# Antibody substitutions against an Hpt domain-containing protein

The target is an Hpt domain-containing protein from Calditrichota bacterium.

Target sequence: MGEVLNREELMARVDNDLELLGELIELYREDAPELLEQVRKAIEEHHGPNLKHYAHTLKGAVGNFCAQRAYELAYKLEKAGAENDFSTAAQDYQALVEELQRVEQALDGLASECAAGSSV

Starting antibody Fv, numbered sequentially along each chain: VH: QVQLQQSGPELVKPGASVKISCKASGYKFRLYALNWVKQRPGQGLEWIGRIFILRDKTNYSEKFKGKATLTADKSSSTAYMHLSSLTSVDSAVYFCARQNDLNMESDYLDYWGQGTSVTVSS VL: DILLTQSPAILSVSPGERVSLSCRASQSIGGALHWYQQRTNGSPRPLIKYAKTSLSGIPSRFSGSGSGTDFTLNINSVESEDIADYFCQQTYSVPTTFGAGTKLELK

Every structure and binding verdict here comes from computation, and none from experiment.

## Round 1

Problem: What do heavy-chain D101E and L102V do together with light-chain Y50I?

Solution: The modelled interface is essentially unchanged, and the parent sequence stays. In CDR-H3, Glu101 keeps a negative charge near target Asp31, as Asp101 does. Leu102 packs against target Leu24, Leu27 and Asn64, whereas the shorter Val102 only grazes Leu27 and Asn64. Light-chain Ile50 gives up the tyrosine's marginal contact with target His53.

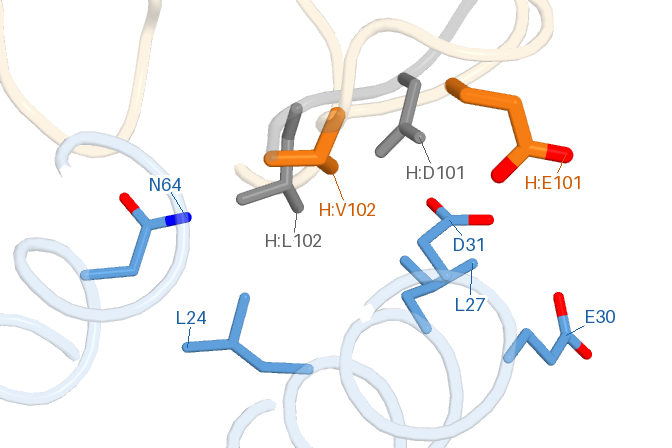
Heavy-chain L102V and D101E near target Leu24, Leu27, Asp31 and Asn64, with old side chains gray, new ones orange and target residues blue. These views use one predicted model apiece and draw its polar contacts as dashes; some don't hold up in repeat predictions, and the text doesn't count them.

## Round 2

Problem: How does light-chain G31A, in CDR-L1, affect the design?

Solution: The modelled interface holds steady, so the substitution is dropped. Glycine and alanine both just brush target Asn50, suggesting that an added methyl group has little to grip here. Elsewhere, heavy-chain Arg55 gains a hydrogen bond to the backbone of target Gly60.

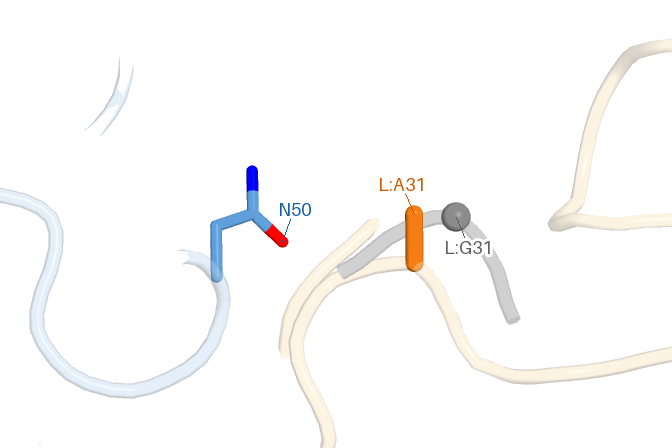
Light-chain G31A beside target Asn50.

## Round 3

Problem: What follows from combining heavy-chain L31G, L54P and L102F?

Solution: The modelled interface deteriorates sharply, and all three are discarded. In the parent sequence, these leucines converge on target Leu24 from the three heavy-chain CDRs, with Leu31 and Leu102 also covering target Leu27. The variant has no reliable predicted pose. Disturbing this hydrophobic cluster is a plausible cause, but the substitutions cannot be judged separately.

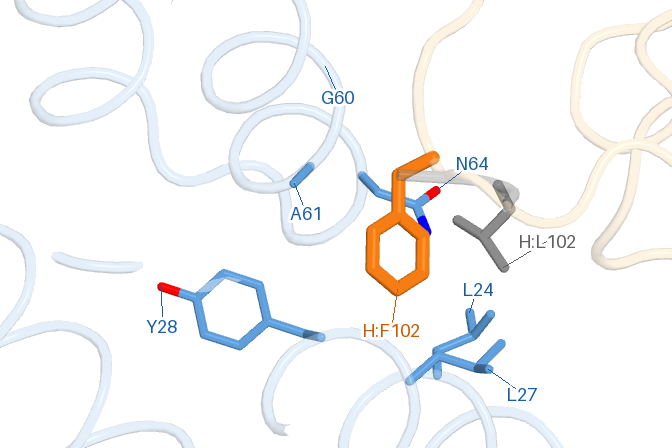
Heavy-chain L102F with target Leu24, Leu27, Tyr28 and Asn64.

## Round 4

Problem: How do heavy-chain L31I, L54M and L102F compare with the parent sequence?

Solution: The modelled interface deteriorates, and the leucines remain. Ile31 retains target Leu20, Leu24 and Leu27 but loses Glu23, while Met54 packs against target Arg13 and Leu24 just as leucine does. Phe102 leaves target Leu24, reaches Tyr28, Asp31 and Ala61, and hydrogen-bonds to Asn64 through its backbone. Heavy-chain Asn103 loses its hydrogen bond to target Asp31, perhaps because the ring crowds that spot.

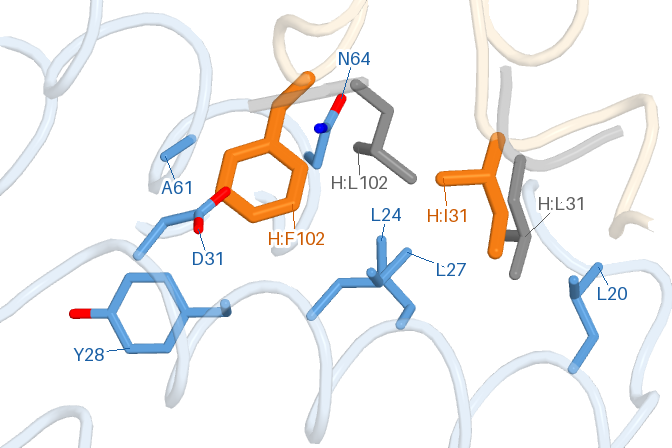
Heavy-chain L102F and L31I among target Leu20, Leu24, Leu27, Tyr28 and Asp31.

## Round 5

Problem: What happens with heavy-chain L31N alone?

Solution: The modelled interface deteriorates severely, and Leu31 is kept. This CDR-H1 leucine lies against target Leu20, Glu23, Leu24 and Leu27; with asparagine, no dependable pose emerges. Asparagine is similar in size, but its amide needs hydrogen-bond partners that a leucine-rich surface probably cannot supply.

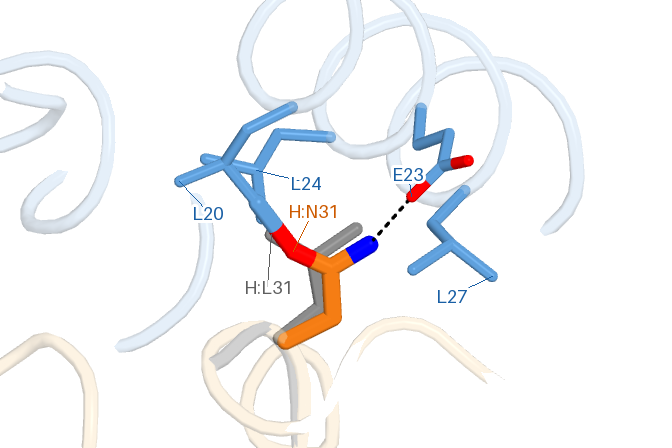
Heavy-chain L31N with target Leu20, Glu23, Leu24 and Leu27.

## Round 6

Problem: And what about heavy-chain L31F?

Solution: Again the modelled interface deteriorates greatly, leaving the parent sequence in place. The complex cannot be placed with confidence, so the ring's contacts are unknown. Being hydrophobic is evidently not enough: the space among target Leu20, Leu24 and Leu27 may be too tight for a rigid aromatic group.

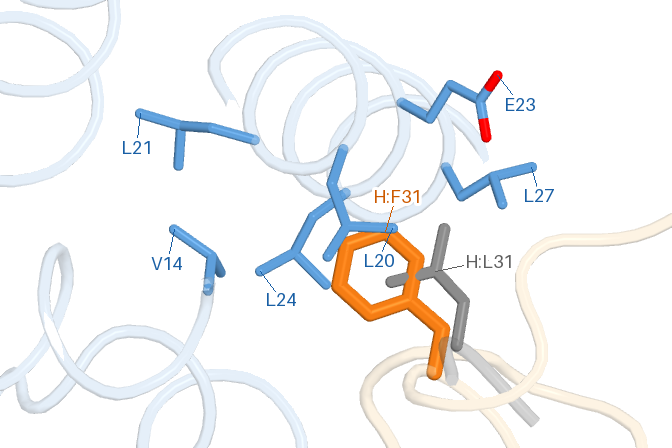
Heavy-chain L31F with target Val14, Leu20, Leu24 and Leu27.

## Round 7

Problem: What is the effect of light-chain A32F, in CDR-L1?

Solution: The modelled interface comes out about level, and the substitution is not retained. Alanine hardly reaches target His53, while phenylalanine packs against both His53 and Tyr54, natural partners for an aromatic ring. Heavy-chain Arg30 gains a salt bridge with target Asp17, and Arg55 engages target Gly60, but Met104 loses target Thr57. The added contacts bring no clear net benefit.

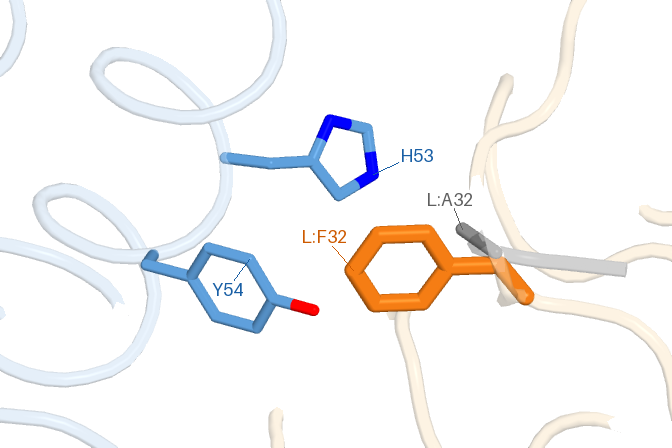
Light-chain A32F beside target His53 and Tyr54.

## Round 8

Problem: How do heavy-chain L31G and L102F fare alongside light-chain G31S?

Solution: There is no appreciable change in the modelled interface, so the parent sequence stands. Heavy-chain Gly31 gives up most of leucine's packing, while Phe102 spreads over target Leu24, Tyr28, Ala61, Asn64 and Phe65, possibly compensating. Light-chain Ser31 only skims target Asn50 and Tyr54. Round 3 shares both heavy-chain substitutions, which makes L54P the likelier culprit there, although the light chains also differ.

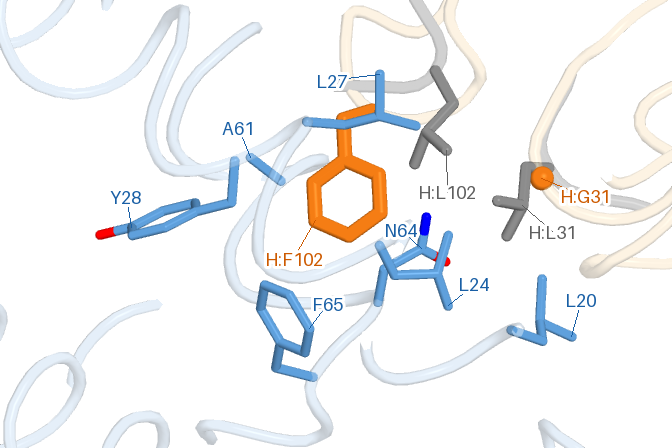
Heavy-chain L102F and L31G among target Leu20, Leu24, Leu27, Tyr28 and Phe65.

## Round 9

Problem: What results from heavy-chain L31H and R55N with light-chain Y92V?

Solution: A steep deterioration of the modelled interface rules out the set, which yields no trustworthy pose. It replaces the residues behind heavy-chain Leu31's hydrophobic packing, Arg55's hydrogen bond to target Asn64, and light-chain Tyr92's packing against target Pro49 and His53. Histidine is both polar and bulky, so rounds 5 and 6 make L31H a suspect, though it is not tested alone.

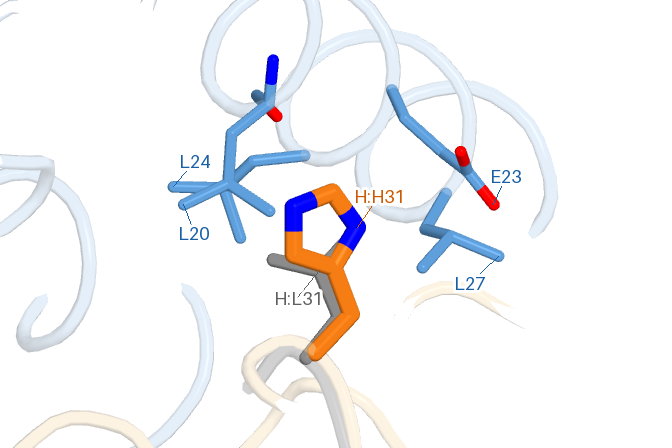
Heavy-chain L31H, laid onto the parent sequence's pose, with target Leu20, Glu23, Leu24 and Leu27.

## Round 10

Problem: What does heavy-chain R55G do in CDR-H2?

Solution: The modelled interface deteriorates, so Arg55 stays. Arginine hydrogen-bonds to target Asn64, whereas glycine makes no lasting contact. A new salt bridge between heavy-chain Arg30 and target Asp17 does not make up the difference. The position may need a side chain that reaches the target, or glycine may loosen the loop.

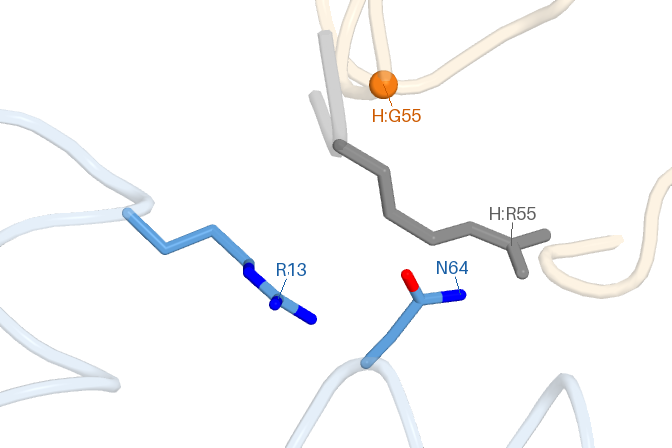
Heavy-chain R55G near target Arg13 and Asn64.

## Round 11

Problem: How does the design respond to heavy-chain R30I and N103T plus light-chain Y92E?

Solution: The modelled interface deteriorates drastically, and none is kept. In the parent sequence, Arg30 forms a salt bridge with target Asp15, Asn103 hydrogen-bonds to target Asp31 and the Leu27 backbone, and Tyr92 covers target Pro49 and His53. Removing a positive charge, an amide and an aromatic ring plausibly undermines all these sites, but without a credible pose the blame cannot be divided.

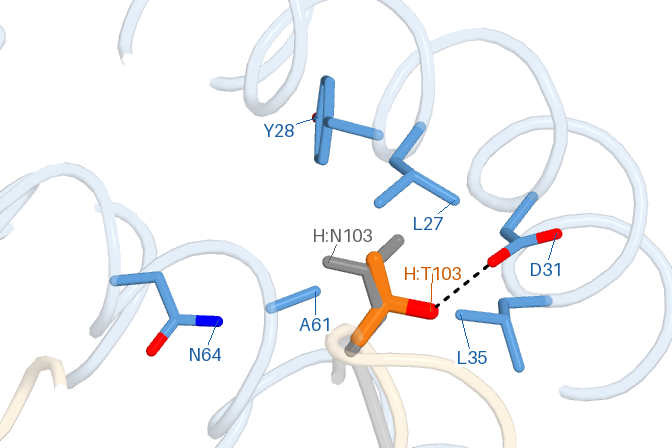
Heavy-chain N103T with target Leu27, Asp31, Ala61 and Asn64.

## Round 12

Problem: What comes of heavy-chain K28Y, in CDR-H1?

Solution: The modelled interface neither improves nor deteriorates noticeably, and Lys28 remains. Tyrosine preserves the packing against target Glu19, Leu20 and Glu23, and trades the salt bridge with Glu19 for a hydrogen bond. A long side chain with a hydrogen-bond donor seems sufficient here, even without charge.

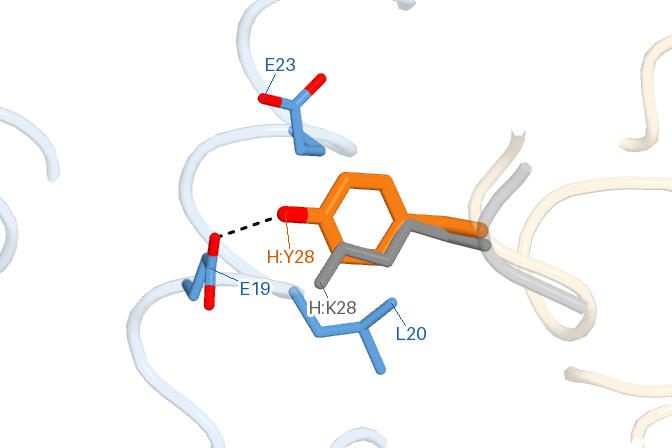
Heavy-chain K28Y beside target Glu19, Leu20 and Glu23.

## Round 13

Problem: What does heavy-chain L102I do by itself?

Solution: The modelled interface improves, and this variant becomes the parent sequence. Isoleucine keeps target Leu24 and Leu27 and packs against Tyr28 in place of Asn64. Nearby, heavy-chain Asp101 gains a hydrogen bond to target Asn64, Arg55 gains one to the Gly60 backbone, and Met104 shifts from target Thr57 to Gly60. Isoleucine branches close to the backbone, like valine, but is larger, which may seat CDR-H3 better on this hydrophobic patch.

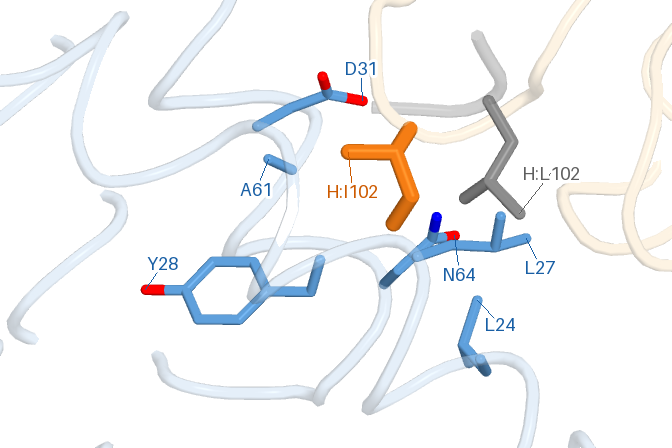
Heavy-chain L102I with target Leu24, Leu27, Tyr28 and Asn64.

## Round 14

Problem: With Ile102 in place, what do heavy-chain N103G and light-chain G31A and Y92M do?

Solution: Together they make the modelled interface deteriorate, and they are set aside. Gly103 cannot reproduce asparagine's hydrogen bond to target Asp31. In this parent sequence, CDR-L3 Tyr92 hydrogen-bonds to target Pro49, Asn50 and His53; Met92 keeps only packing against Pro49 and His53. Light-chain Ala31 has no persistent contact and is neutral in round 2, so the lost hydrogen bonds are the more likely cause.

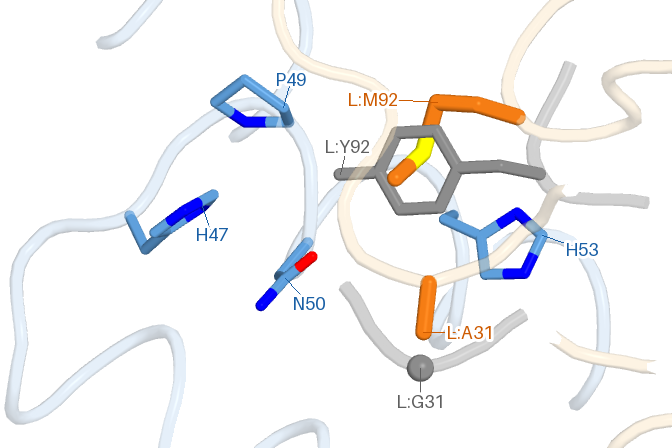
Light-chain Y92M and G31A near target His47, Pro49, Asn50 and His53.

## Round 15

Problem: What is the result of heavy-chain D101L?

Solution: The modelled interface deteriorates heavily, so Asp101 is retained. Leucine loses the hydrogen bond to target Asn64 and scarcely meets that residue. Heavy-chain Glu105 also loses its hydrogen bond to target His56, and Arg55 ends up near the like-charged target Arg13. Although aspartate lies close to target Asp31 in the starting design, a polar group here may help organize the loop, consistent with glutamate being tolerated in round 1.

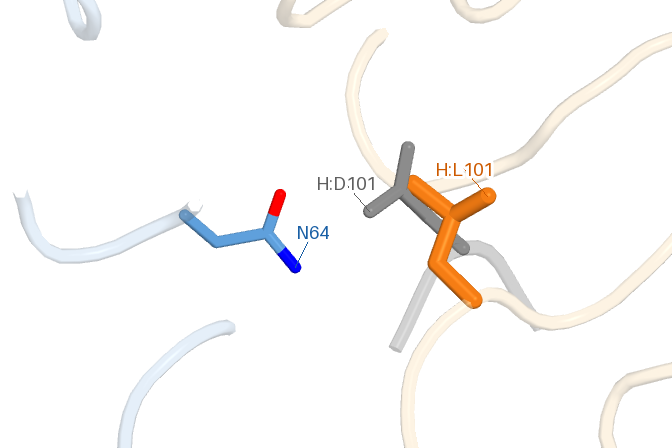
Heavy-chain D101L beside target Asn64.

## Round 16

Problem: What happens when heavy-chain K28R and R55N join light-chain A32F?

Solution: The modelled interface improves, and all three enter the parent sequence. Arg28 exchanges lysine's salt bridge to target Glu19 for bridges to Asp17 and Glu23, acidic partners suited to its broad guanidinium group. Asn55 packs against target Arg13 instead of contacting Gly60, and removes a positive charge from that neighborhood. Phe32 again packs against target His53 and Tyr54.

Heavy-chain Asn103 takes over from Asp101 in hydrogen-bonding to target Asn64, while Leu31 loses target Leu27 and Ile102 loses Tyr28. A32F alone is neutral in round 7 and the other two are never isolated, so the credit belongs to the combination.

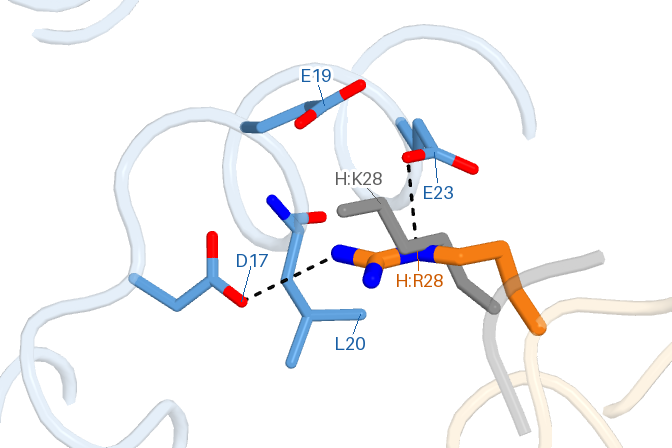
Heavy-chain K28R with target Asp17, Glu19, Leu20 and Glu23.

## Round 17

Problem: How do heavy-chain L54F and S106L perform with light-chain F32M?

Solution: The modelled interface deteriorates by a wide margin, and the parent sequence is unchanged. Phe54 keeps target Leu24 and Asn64 but swaps Arg13 for Val14. Leu106 loses serine's faint contact with target His53, and Met32 holds His53 without reaching Tyr54. Heavy-chain Asn55, Asn103 and light-chain Tyr92 also lose interactions with target Arg13, Asn64 and His53, respectively. The spread of losses suggests a disturbed fit that cannot be traced to one substitution.

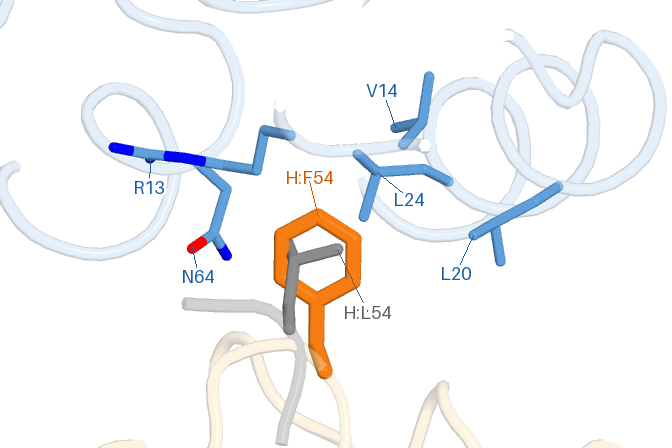
Heavy-chain L54F among target Arg13, Val14, Leu24 and Asn64.

## The final design

The best design comes from round 16 and carries heavy-chain K28R, R55N and L102I with light-chain A32F. Its modelled interface is confidently predicted and greatly improved over the start.

Final sequence: VH: QVQLQQSGPELVKPGASVKISCKASGYRFRLYALNWVKQRPGQGLEWIGRIFILNDKTNYSEKFKGKATLTADKSSSTAYMHLSSLTSVDSAVYFCARQNDINMESDYLDYWGQGTSVTVSS VL: DILLTQSPAILSVSPGERVSLSCRASQSIGGFLHWYQQRTNGSPRPLIKYAKTSLSGIPSRFSGSGSGTDFTLNINSVESEDIADYFCQQTYSVPTTFGAGTKLELK

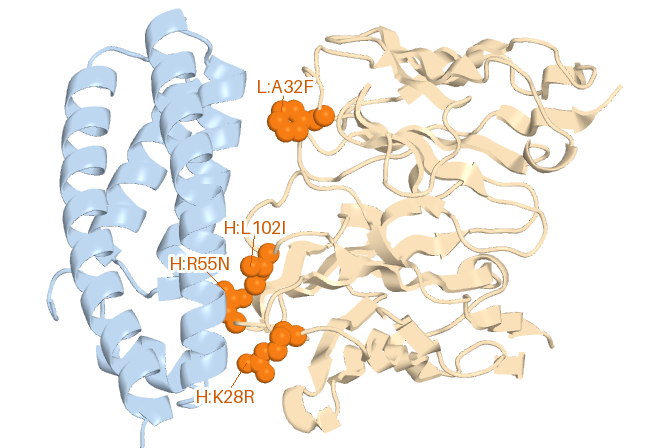
The whole final complex, with the target pale blue, the antibody pale orange and side chains that differ from the start as orange spheres.

## What this target wants from a binder

The predictions favor medium-sized aliphatic side chains around target Leu20, Leu24 and Leu27: leucine at heavy-chain 31 and 54, and isoleucine at 102. Ile102 is the only substitution that improves the modelled interface alone, though it is not among the final model's main contacts.

Around that patch, they favor heavy-chain Arg28 facing target Asp17 and Glu23, combined with neutral Asn55 beside target Arg13. In CDR-H3, the preferred design keeps acidic Asp101, with Asn103 hydrogen-bonding to target Asp31 and Asn64, Met104 against target Leu35, and Glu105 hydrogen-bonding to target His56. Light-chain Tyr92 and Phe32 supply aromatic rings around target His53, with the tyrosine adding hydrogen bonds.

The clearest choices to avoid, according to the models, are asparagine or phenylalanine at heavy-chain 31, glycine at 55 and leucine at 101. Proline or phenylalanine at heavy-chain 54, and replacements for heavy-chain Asn103 or light-chain Tyr92, also look unfavorable, though that evidence comes only from combined substitutions.